# Mutating an antibody Fv against a Prevotella DUF3127 protein

The target is a DUF3127 domain-containing protein from Prevotella sp. P2-180.

Target sequence: MQVIAKIEKWAQQPDVQTQNGMTSKAQVVLRFPGGRNAEGFVGTVFGAVAGKPLAVGTIVVADVHFATHEYDGKVYQDVNIFDLMPLKSPQQ

Starting Fv: VH: QVQLQQSGPGLVKPSQTLSLTCTVAGGSISSSISYWSWIRQPAGKGLEWIGRIRKSGLARYNPSLKSRVTISVDTSKNQFSLRLSSVTAEDTAVYYCARLVIDYEEYYFGMDVWGKGTTVTVSS VL: AIRMTQSPSSLSASVGDRVTITCQASQDIKNYLNWYQQKPGKAPKLLIYVASNLHTGVPSRFSGSGFGTDFTFTISSLQPEDIATYYCQQLFDYPYTFGQGTKLEIK

Backbone model:
Amino acid sequence: MQVIAKIEKWAQQPDVQTQNGMTSKAQVVLRFPGGRNAEGFVGTVFGAVAGKPLAVGTIVVADVHFATHEYDGKVYQDVNIFDLMPLKSPQQ
Amino acid sequence: QVQLQQSGPGLVKPSQTLSLTCTVAGGSISSSISYWSWIRQPAGKGLEWIGRIRKSGLARYNPSLKSRVTISVDTSKNQFSLRLSSVTAEDTAVYYCARLVIDYEEYYFGMDVWGKGTTVTVSS
Amino acid sequence: AIRMTQSPSSLSASVGDRVTITCQASQDIKNYLNWYQQKPGKAPKLLIYVASNLHTGVPSRFSGSGFGTDFTFTISSLQPEDIATYYCQQLFDYPYTFGQGTKLEIK
């Protein structure tokens, strides 16, 4: 799903070890338009997006996947961000 | 296994719009780790990345083509499409659709499934 | 856009030879680099992903290495079926550019 939001904050996280090597991981707080108390959410980015963070205050189109999973009897929300595209004039 | 089935005309007149469609078989276009891509190759030349689209409809394009290219996705038909406007002889090439997978949990990045290609000739 | 430069543009080698192809990025791409093989009239085929990992079903004579800007693709013992054009591709930043290709022929 696409959302338009402002990058409010980056939260540093350790690199993730995988079977095939290390990748970067970060959390980003995205704030919807709407002033001081606008809605927001936290998403997780990996790889090049995490290793090359856009500046705080950048307006983006975020490509977000909302998923759930269960672990140890608890339900978790996954909010994965697959692209953060700086907002420019729309591509026609 | 996932397969990509290309369709569209092989002959296009100058100044017209090239339109190609790629159908995903044996898998879902709604895969969260998939980037549905178009690549072209003029005869005897190298590969040029055209762009890609996600199931969300968010597209990224090669800046060299950005003013003329549109990629779209139709999740209900399991298809994605390429439109290239105002074509010239320089747009004559083999056009490929491909699946790029970027799976950060398995640390796997690859264009691992390709269509067979569509030879497009721009000629009057 | 990140420029990918392959060397050499073409080469000829004998069966059994060690073949080395290089790819240089115009900026740091870490290890976000893939290698593809393309035989005449066919679509490209993924050989190596993330600089050094062998894709499923790819013979062990193929290998890759590198990090940052300089990458190497090696065929340890060239076989007749390895006649193809080889491409690198960076997946670090859009547009996801390919190298210009290296045409490999048997002497």

All structures here, and all verdicts on whether a mutation strengthens, weakens or preserves binding, are computed rather than measured.

## Around the target's Asn20 loop and His65

Step 1 is L:N53D (H: and L: mark the binder's heavy and light chains, each numbered sequentially, and target residues have no prefix). It leaves the binder's predicted hold on the target far looser than at the start. L:Asn53, in CDR-L2, rests against Asn20 in a target loop, whereas the aspartate variant cannot be placed reliably on the target. The two side chains are nearly the same size, so the likely trouble is the negative charge, which is costly to shield from water without a positive partner. The starting design remains the running best.

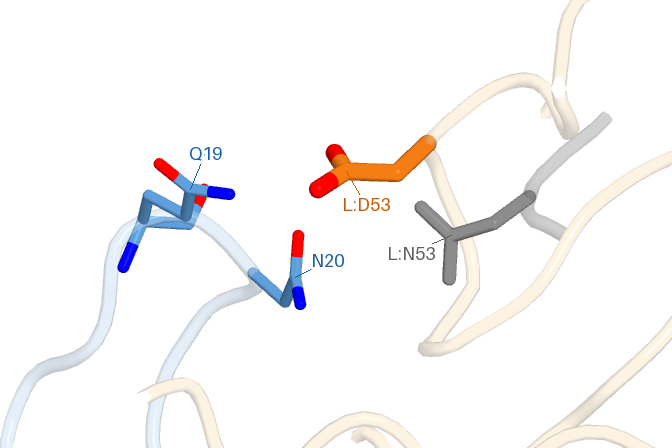
L:N53D beside target Gln19 and Asn20, with the old side chain in gray, the new one in orange and target residues in blue. Each close-up shows one of several predicted models, with close polar atoms joined by dashes; a bond that most other predictions lack is treated as absent in the text.

Step 2 is H:Y107S, and the thing to know is that it strengthens the predicted interaction. In CDR-H3, H:Tyr107 lies across Thr18, Asn20, Gly21, Met22 and Thr23 and hydrogen-bonds to the Met22 backbone. Serine keeps only the contacts with Thr18 and Asn20. Touching more of the target is evidently not always better, and this loop may accommodate a small polar group more easily than a ring. The mutation is carried forward.

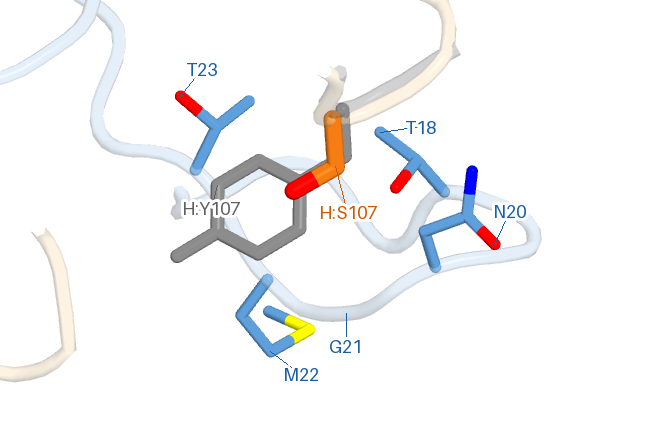
H:Y107S with target Thr18, Asn20, Gly21, Met22 and Thr23.

Step 3 pairs H:S32M with L:N53S, which appears strongly detrimental to predicted binding. In the running best, H:Ser32 of CDR-H1 sits against His65, and L:Asn53 only grazes Asn20. The double mutant has no dependable binding geometry. These modest contacts do not explain so large a drop, and neither mutation can be blamed alone. Both are dropped.

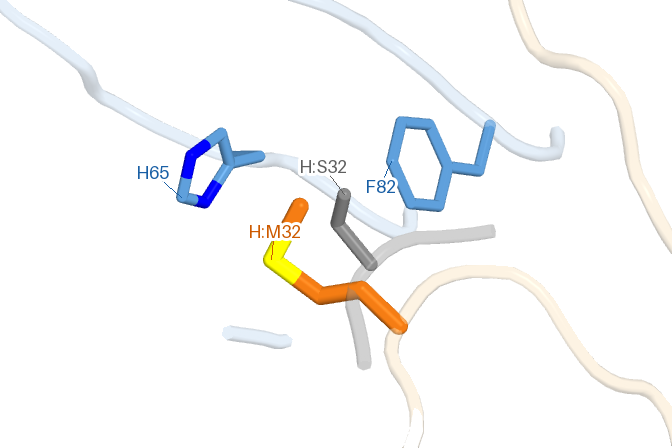
H:S32M with target His65 and Phe82.

Step 4, H:K55F with H:S107Y, seems to hurt predicted binding badly. H:Lys55 of CDR-H2 brushes His65, and H:Ser107 touches Thr18 and Asn20. With aromatic rings at both positions, no convincing complex emerges. Restoring the tyrosine presumably gives back the gain of step 2, but the share due to phenylalanine cannot be separated out. The running best is unchanged.

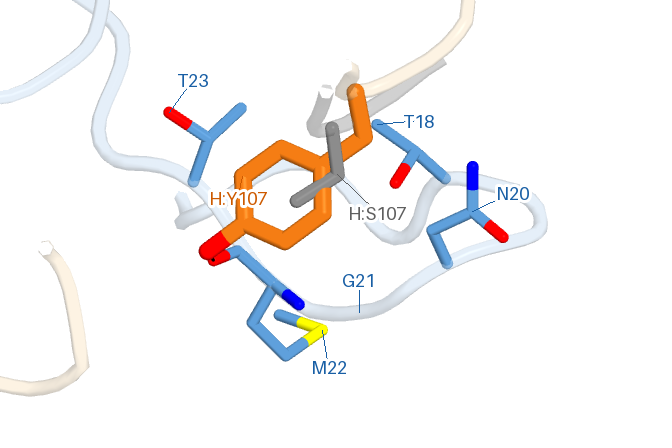
H:S107Y with target Thr18 and Asn20 through Thr23.

Step 5 tries H:S32M alone, and under it the predicted affinity hardly moves. Methionine keeps the His65 contact and extends to Phe82, while H:Ser107 gains hydrogen bonds to Thr18 and the Gly21 backbone. The additions bring no clear benefit, so the mutation is not kept. They do show that methionine fits here, and it cannot by itself account for step 3.

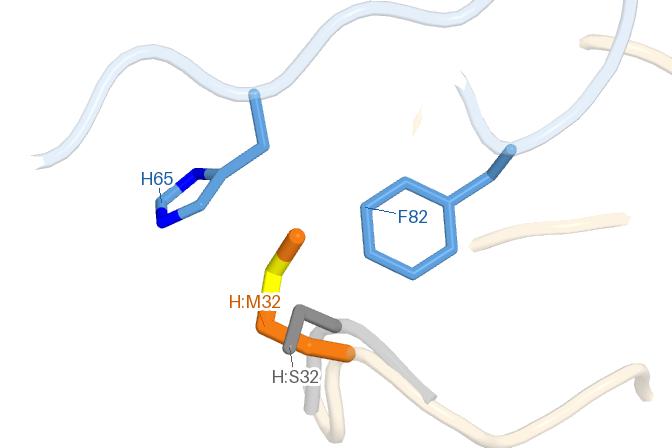
H:S32M beside target His65 and Phe82.

## The Asp83 strand and the Ala48 patch

Step 6 combines H:Y35I, H:R60N and L:D93I, which together greatly decrease the binder's computed affinity. H:Tyr35 of CDR-H1 hydrogen-bonds to the Phe82 backbone. H:Arg60 of CDR-H2 forms a salt bridge with Asp83, hydrogen-bonds to the Leu84 backbone and lies against Met85. L:Asp93 of CDR-L3 only just reaches Lys52.

The variant's placement is too uncertain to read new contacts from. Isoleucine has no hydroxyl, and asparagine lacks arginine's charge and reach, so a lost grip on the target strand is a plausible cause. None of the mutations is retained.

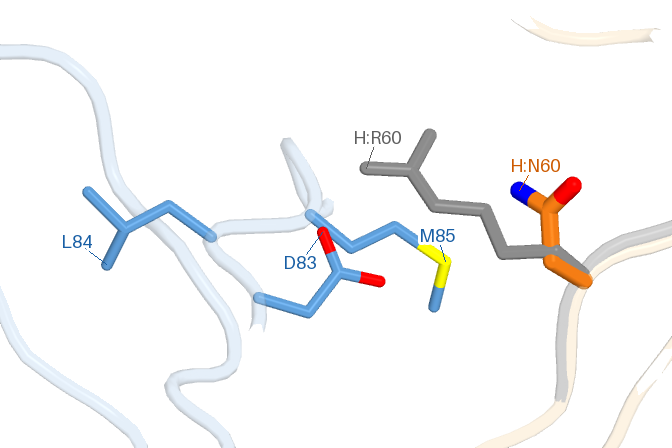
H:R60N, laid onto the earlier design's pose, with target Asp83, Leu84 and Met85.

Step 7 combines H:Y108R, L:N31R and L:F92W, leaving the predicted hold far tighter than that of the running best. In CDR-L3, L:Phe92 touches Ala48 and Lys52. Tryptophan keeps both, also covers Gly51, and makes a hydrogen bond from its own backbone to Lys52. A broad ring may suit this patch because alanine and glycine leave a shallow surface to lie on.

In CDR-L1, L:Asn31 has no consistent contact, while the longer arginine hydrogen-bonds to the Met22 backbone. Neither H:Tyr108 nor H:Arg108, in CDR-H3, engages the target steadily. Nearby, L:Asp93 settles against Lys52 and L:Tyr32 loses touch with Ala48. The credit belongs to the set, and all three mutations enter the running best.

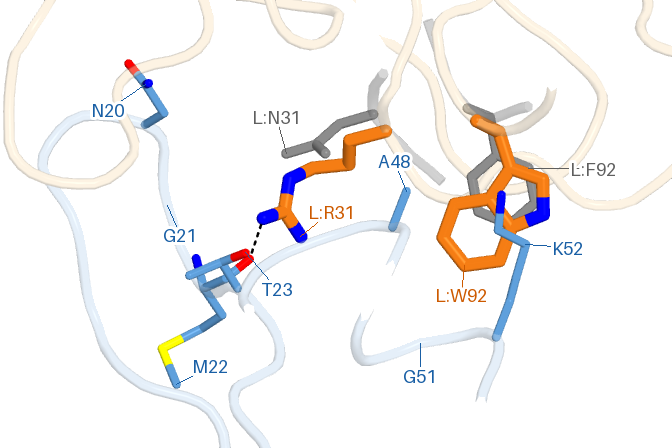
L:F92W and L:N31R with target Asn20 through Thr23, Ala48, Gly51 and Lys52.

Step 8 joins H:Y104V to L:Y32R, and what matters is that the pair sharply weakens the modelled interaction. H:Tyr104 of CDR-H3 spans Thr23, Phe46 and Gly47, but valine reaches only Phe46. L:Tyr32 of CDR-L1 hydrogen-bonds to Thr23 and rests on Gly47. Arginine instead touches Ala48 and bonds to the backbones of Gly47 and Ala48.

The effects spread: L:Trp92 loses its Ala48 contact and its hydrogen bond to Lys52, and H:Leu58 parts from Asp63. The new polar bonds apparently cannot replace what the aromatic rings supply. Both tyrosines stay.

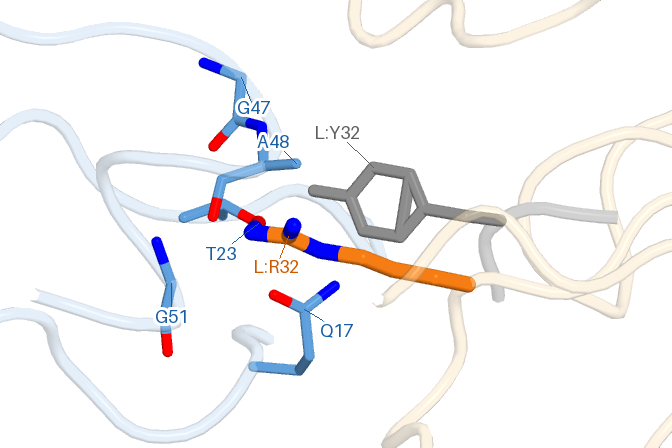
L:Y32R with target Gln17, Thr23, Gly47, Ala48 and Gly51.

## CDR-L2 at the loop and CDR-H2 on the strands

Step 9, L:N53S alone, appears inconsequential for predicted binding. A glancing contact with Asn20 becomes a hydrogen bond, with no net gain, so asparagine stays. Tolerance of a neutral replacement fits the idea that charge is the problem in step 1. Each mutation from step 3 now looks harmless separately, so that loss may depend on their combination or on the earlier background.

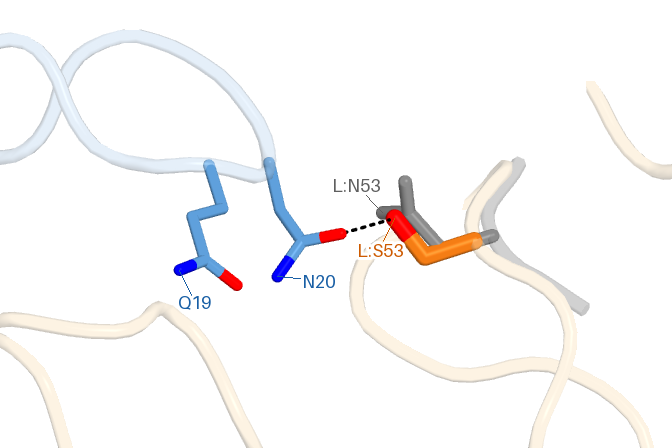
L:N53S with target Gln19 and Asn20.

Step 10, H:L58F with H:R60V, seems to do great harm to computed binding. H:Leu58 of CDR-H2 nestles among Gln2, Val61, Asp63 and Met85, next to the links from H:Arg60 to Asp83 and Leu84. The variant finds no well-defined position on the target. Valine cannot make those polar links, and phenylalanine may crowd the leucine's site, so either could be responsible. Neither is kept.

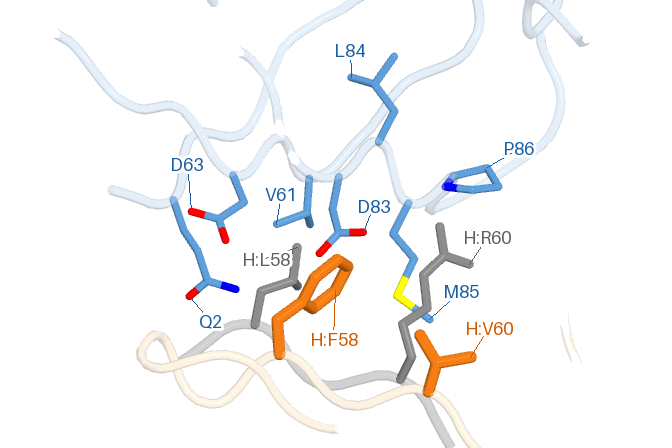
H:L58F and H:R60V with target Gln2, Val61, Asp63 and Asp83 through Pro86.

Step 11 is H:R54Y, under which the predicted affinity moves steeply downward. H:Arg54 of CDR-H2 lies against Asp63 and Phe82 and forms a salt bridge with Asp63. With tyrosine, no trustworthy arrangement of the complex remains. Because this is a single mutation, the loss belongs to this position. A ring could still offer packing surface, which suggests that the positive charge is what counts. Arginine stays.

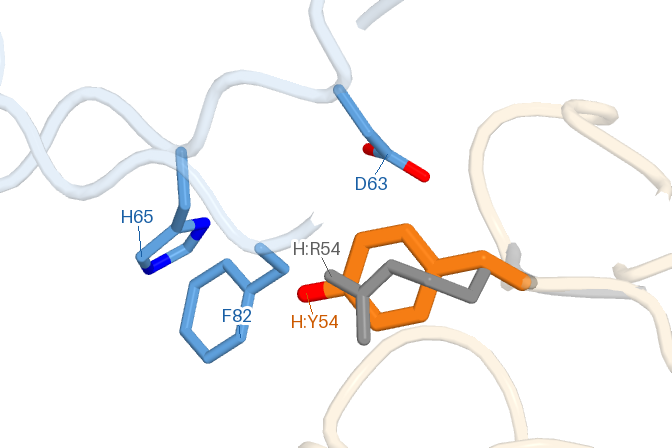
H:R54Y, laid onto the earlier design's pose, with target Asp63, His65 and Phe82.

Step 12 introduces H:S56F, L:V50F and L:Y94H, which markedly decrease the binder's expected affinity. H:Ser56 of CDR-H2 touches Met1, hydrogen-bonds to Asp63 and uses its backbone to bond to Gln2. Phenylalanine preserves only the backbone bond. In CDR-L2, L:Phe50 reaches Asn20, Gly21 and Met22, where valine has no lasting contact. In CDR-L3, L:His94 gives up the tyrosine's faint contact with Asp83.

The binder also shifts. H:Gly57 gains a backbone bond to Gln2 and L:Trp92 meets Gly47, but H:Ser32 leaves His65 and Phe82, and H:Tyr35 loses its bond to the Phe82 backbone. The added bulk may win new contacts at the price of unseating CDR-H1. The set is discarded.

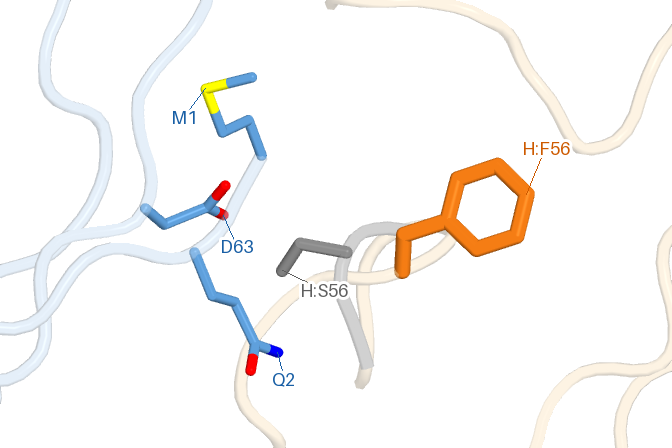
H:S56F with target Met1, Gln2 and Asp63.

## His65, Phe82 and the edge of the Asn20 loop

Step 13 pairs H:S32M with H:E105K and leaves the modelled hold tighter than that of the running best. H:Met32 touches His65 and Phe82, as serine already does in this background. In CDR-H3, H:Glu105 skims Gln19, and lysine has no stable target contact. Elsewhere, L:Tyr32 regains Ala48 and hydrogen-bonds to its backbone, while L:Arg31 loses its bond to Met22.

Contacts at the mutated sites do not explain the gain. Methionine's neutral showing in step 5 points toward an indirect effect of the charge reversal, but the background has changed and the lysine is not tested alone. Both mutations are carried forward.

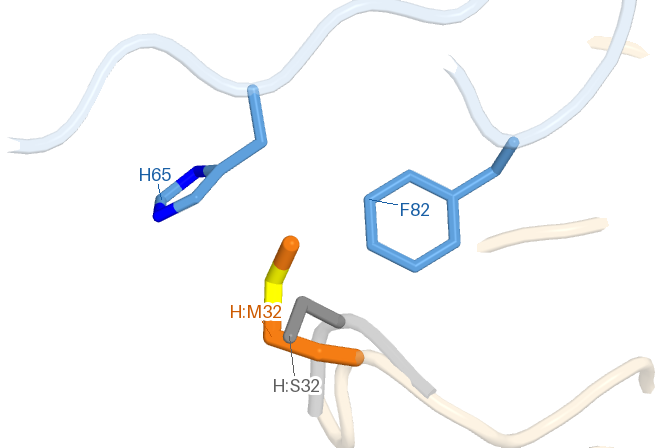
H:S32M shown with target His65 and Phe82.

Step 14 is L:N53H, and the point to note is that it leaves the predicted interaction essentially alone. Histidine rests against Asn20, as asparagine does, and adds a hydrogen bond to its backbone. As in step 9, an extra bond here buys nothing evident, perhaps because it merely replaces one with water. The running best keeps asparagine.

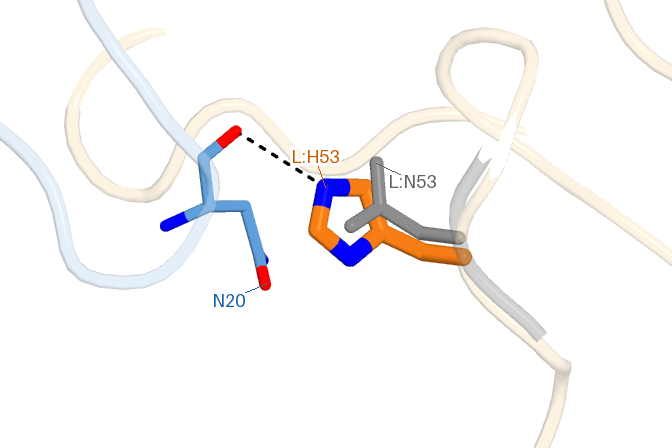
L:N53H with target Asn20.

## The strand aspartates and the surface under CDR-L3

Step 15 combines H:R54I, H:S107H and L:W92L, and appears highly detrimental to computed binding. Beforehand, H:Arg54 pairs with Asp63, H:Ser107 lightly touches Gln19 and Asn20, and L:Trp92 covers Ala48, Gly51 and Lys52. The variant yields no reliable complex. Given step 11, losing the arginine could be enough, although a ring beside the loop or a smaller side chain over Ala48 may contribute. All three are dropped.

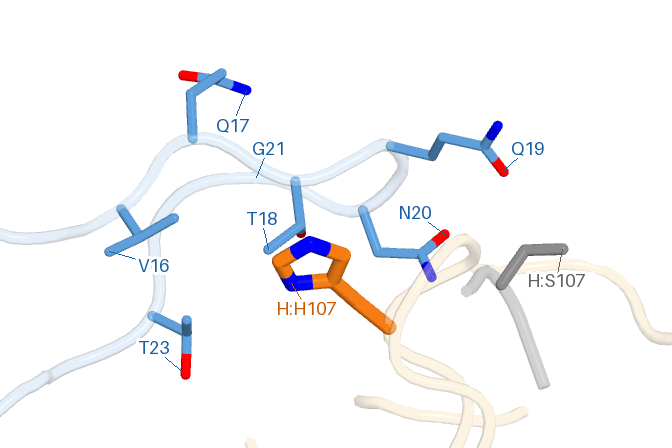
H:S107H, laid onto the earlier design's pose, with target Val16 through Gly21 and Thr23.

Step 16, made up of H:M32R, H:R60Y and L:W92Y, seems to hurt severely in the prediction. It puts a charge where H:Met32 meets His65 and Phe82, removes the salt-bridge partner of Asp83, and shrinks the ring over Ala48, Gly51 and Lys52. How the variant would sit is unresolved, and any of these changes could matter. The running best stands.

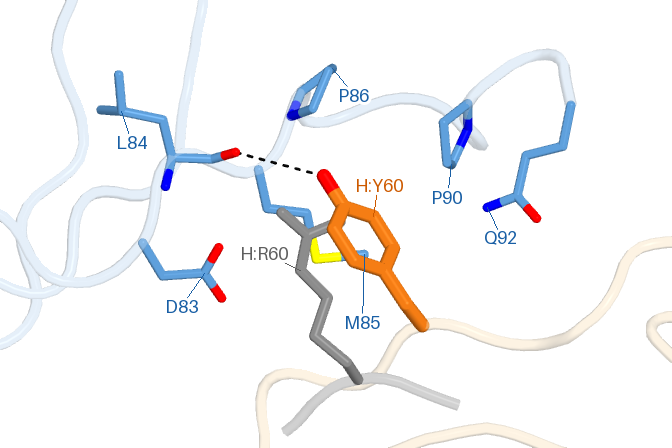
H:R60Y with target Asp83 through Pro86, Pro90 and Gln92.

Step 17 pairs H:R60N with L:W92Y, and under them the expected affinity falls a long way. Again there is no credible bound geometry. Asparagine cannot reproduce the salt bridge to Asp83, and tyrosine offers the Ala48 patch less surface than tryptophan. Every variant lacking H:Arg60 fares much worse, which suggests that it is an anchor, although it is never mutated alone. Neither mutation is kept.

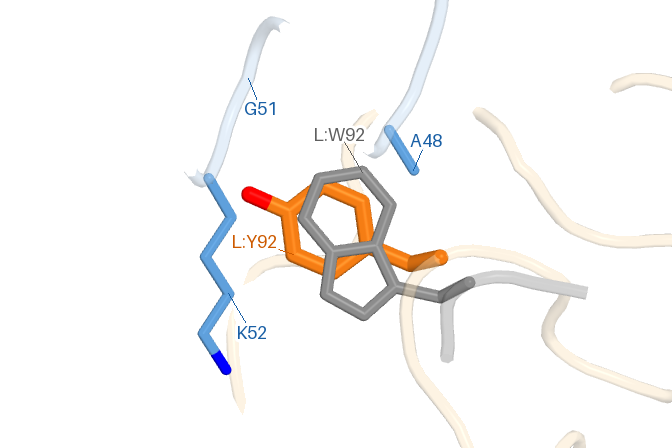
L:W92Y with target Ala48, Gly51 and Lys52.

## The interface as a whole

The overall best is the design from step 13, which carries H:S32M, H:E105K, H:Y107S, H:Y108R, L:N31R and L:F92W. It is predicted to bind far better than the starting Fv, and its interface is modelled with confidence.

Final Fv: VH: QVQLQQSGPGLVKPSQTLSLTCTVAGGSISSMISYWSWIRQPAGKGLEWIGRIRKSGLARYNPSLKSRVTISVDTSKNQFSLRLSSVTAEDTAVYYCARLVIDYKESRFGMDVWGKGTTVTVSS VL: AIRMTQSPSSLSASVGDRVTITCQASQDIKRYLNWYQQKPGKAPKLLIYVASNLHTGVPSRFSGSGFGTDFTFTISSLQPEDIATYYCQQLWDYPYTFGQGTKLEIK

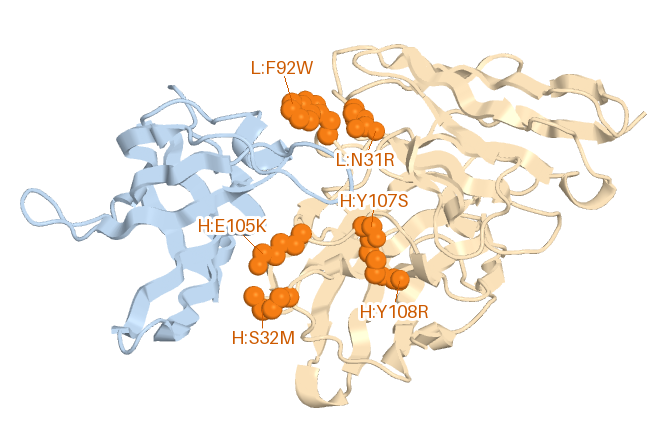
The whole final complex, with the target in pale blue, the binder in pale orange and the side chains that differ from the start as orange spheres.

On the target's strands, the predictions favor long, positive side chains facing the aspartates: H:Arg54 at Asp63, and H:Arg52 and H:Arg60 at Asp83. The evidence is most direct for H:Arg54, while the case for H:Arg52 rests on its modelled contact alone. Around them, the favored design keeps a small hydroxyl at H:Ser56, an aliphatic side chain at H:Leu58, and the bond from H:Tyr35 to the Phe82 backbone.

From Phe46 to Lys52, the predictions favor aromatic cover by H:Tyr104, L:Tyr32 and L:Trp92, though each is tested only alongside other mutations. At the Asn20 loop, they prefer the small H:Ser107 to tyrosine and accept serine or histidine in place of L:Asn53. The positive residues L:Arg31, H:Lys105 and H:Arg108 all arrive in favorable combinations, with their individual worth unknown.

The predictions argue against aspartate in place of L:Asn53, against removing the arginines that face the strand aspartates, and against combinations that add bulky rings to CDR-H2 or strip the tyrosines around Gly47.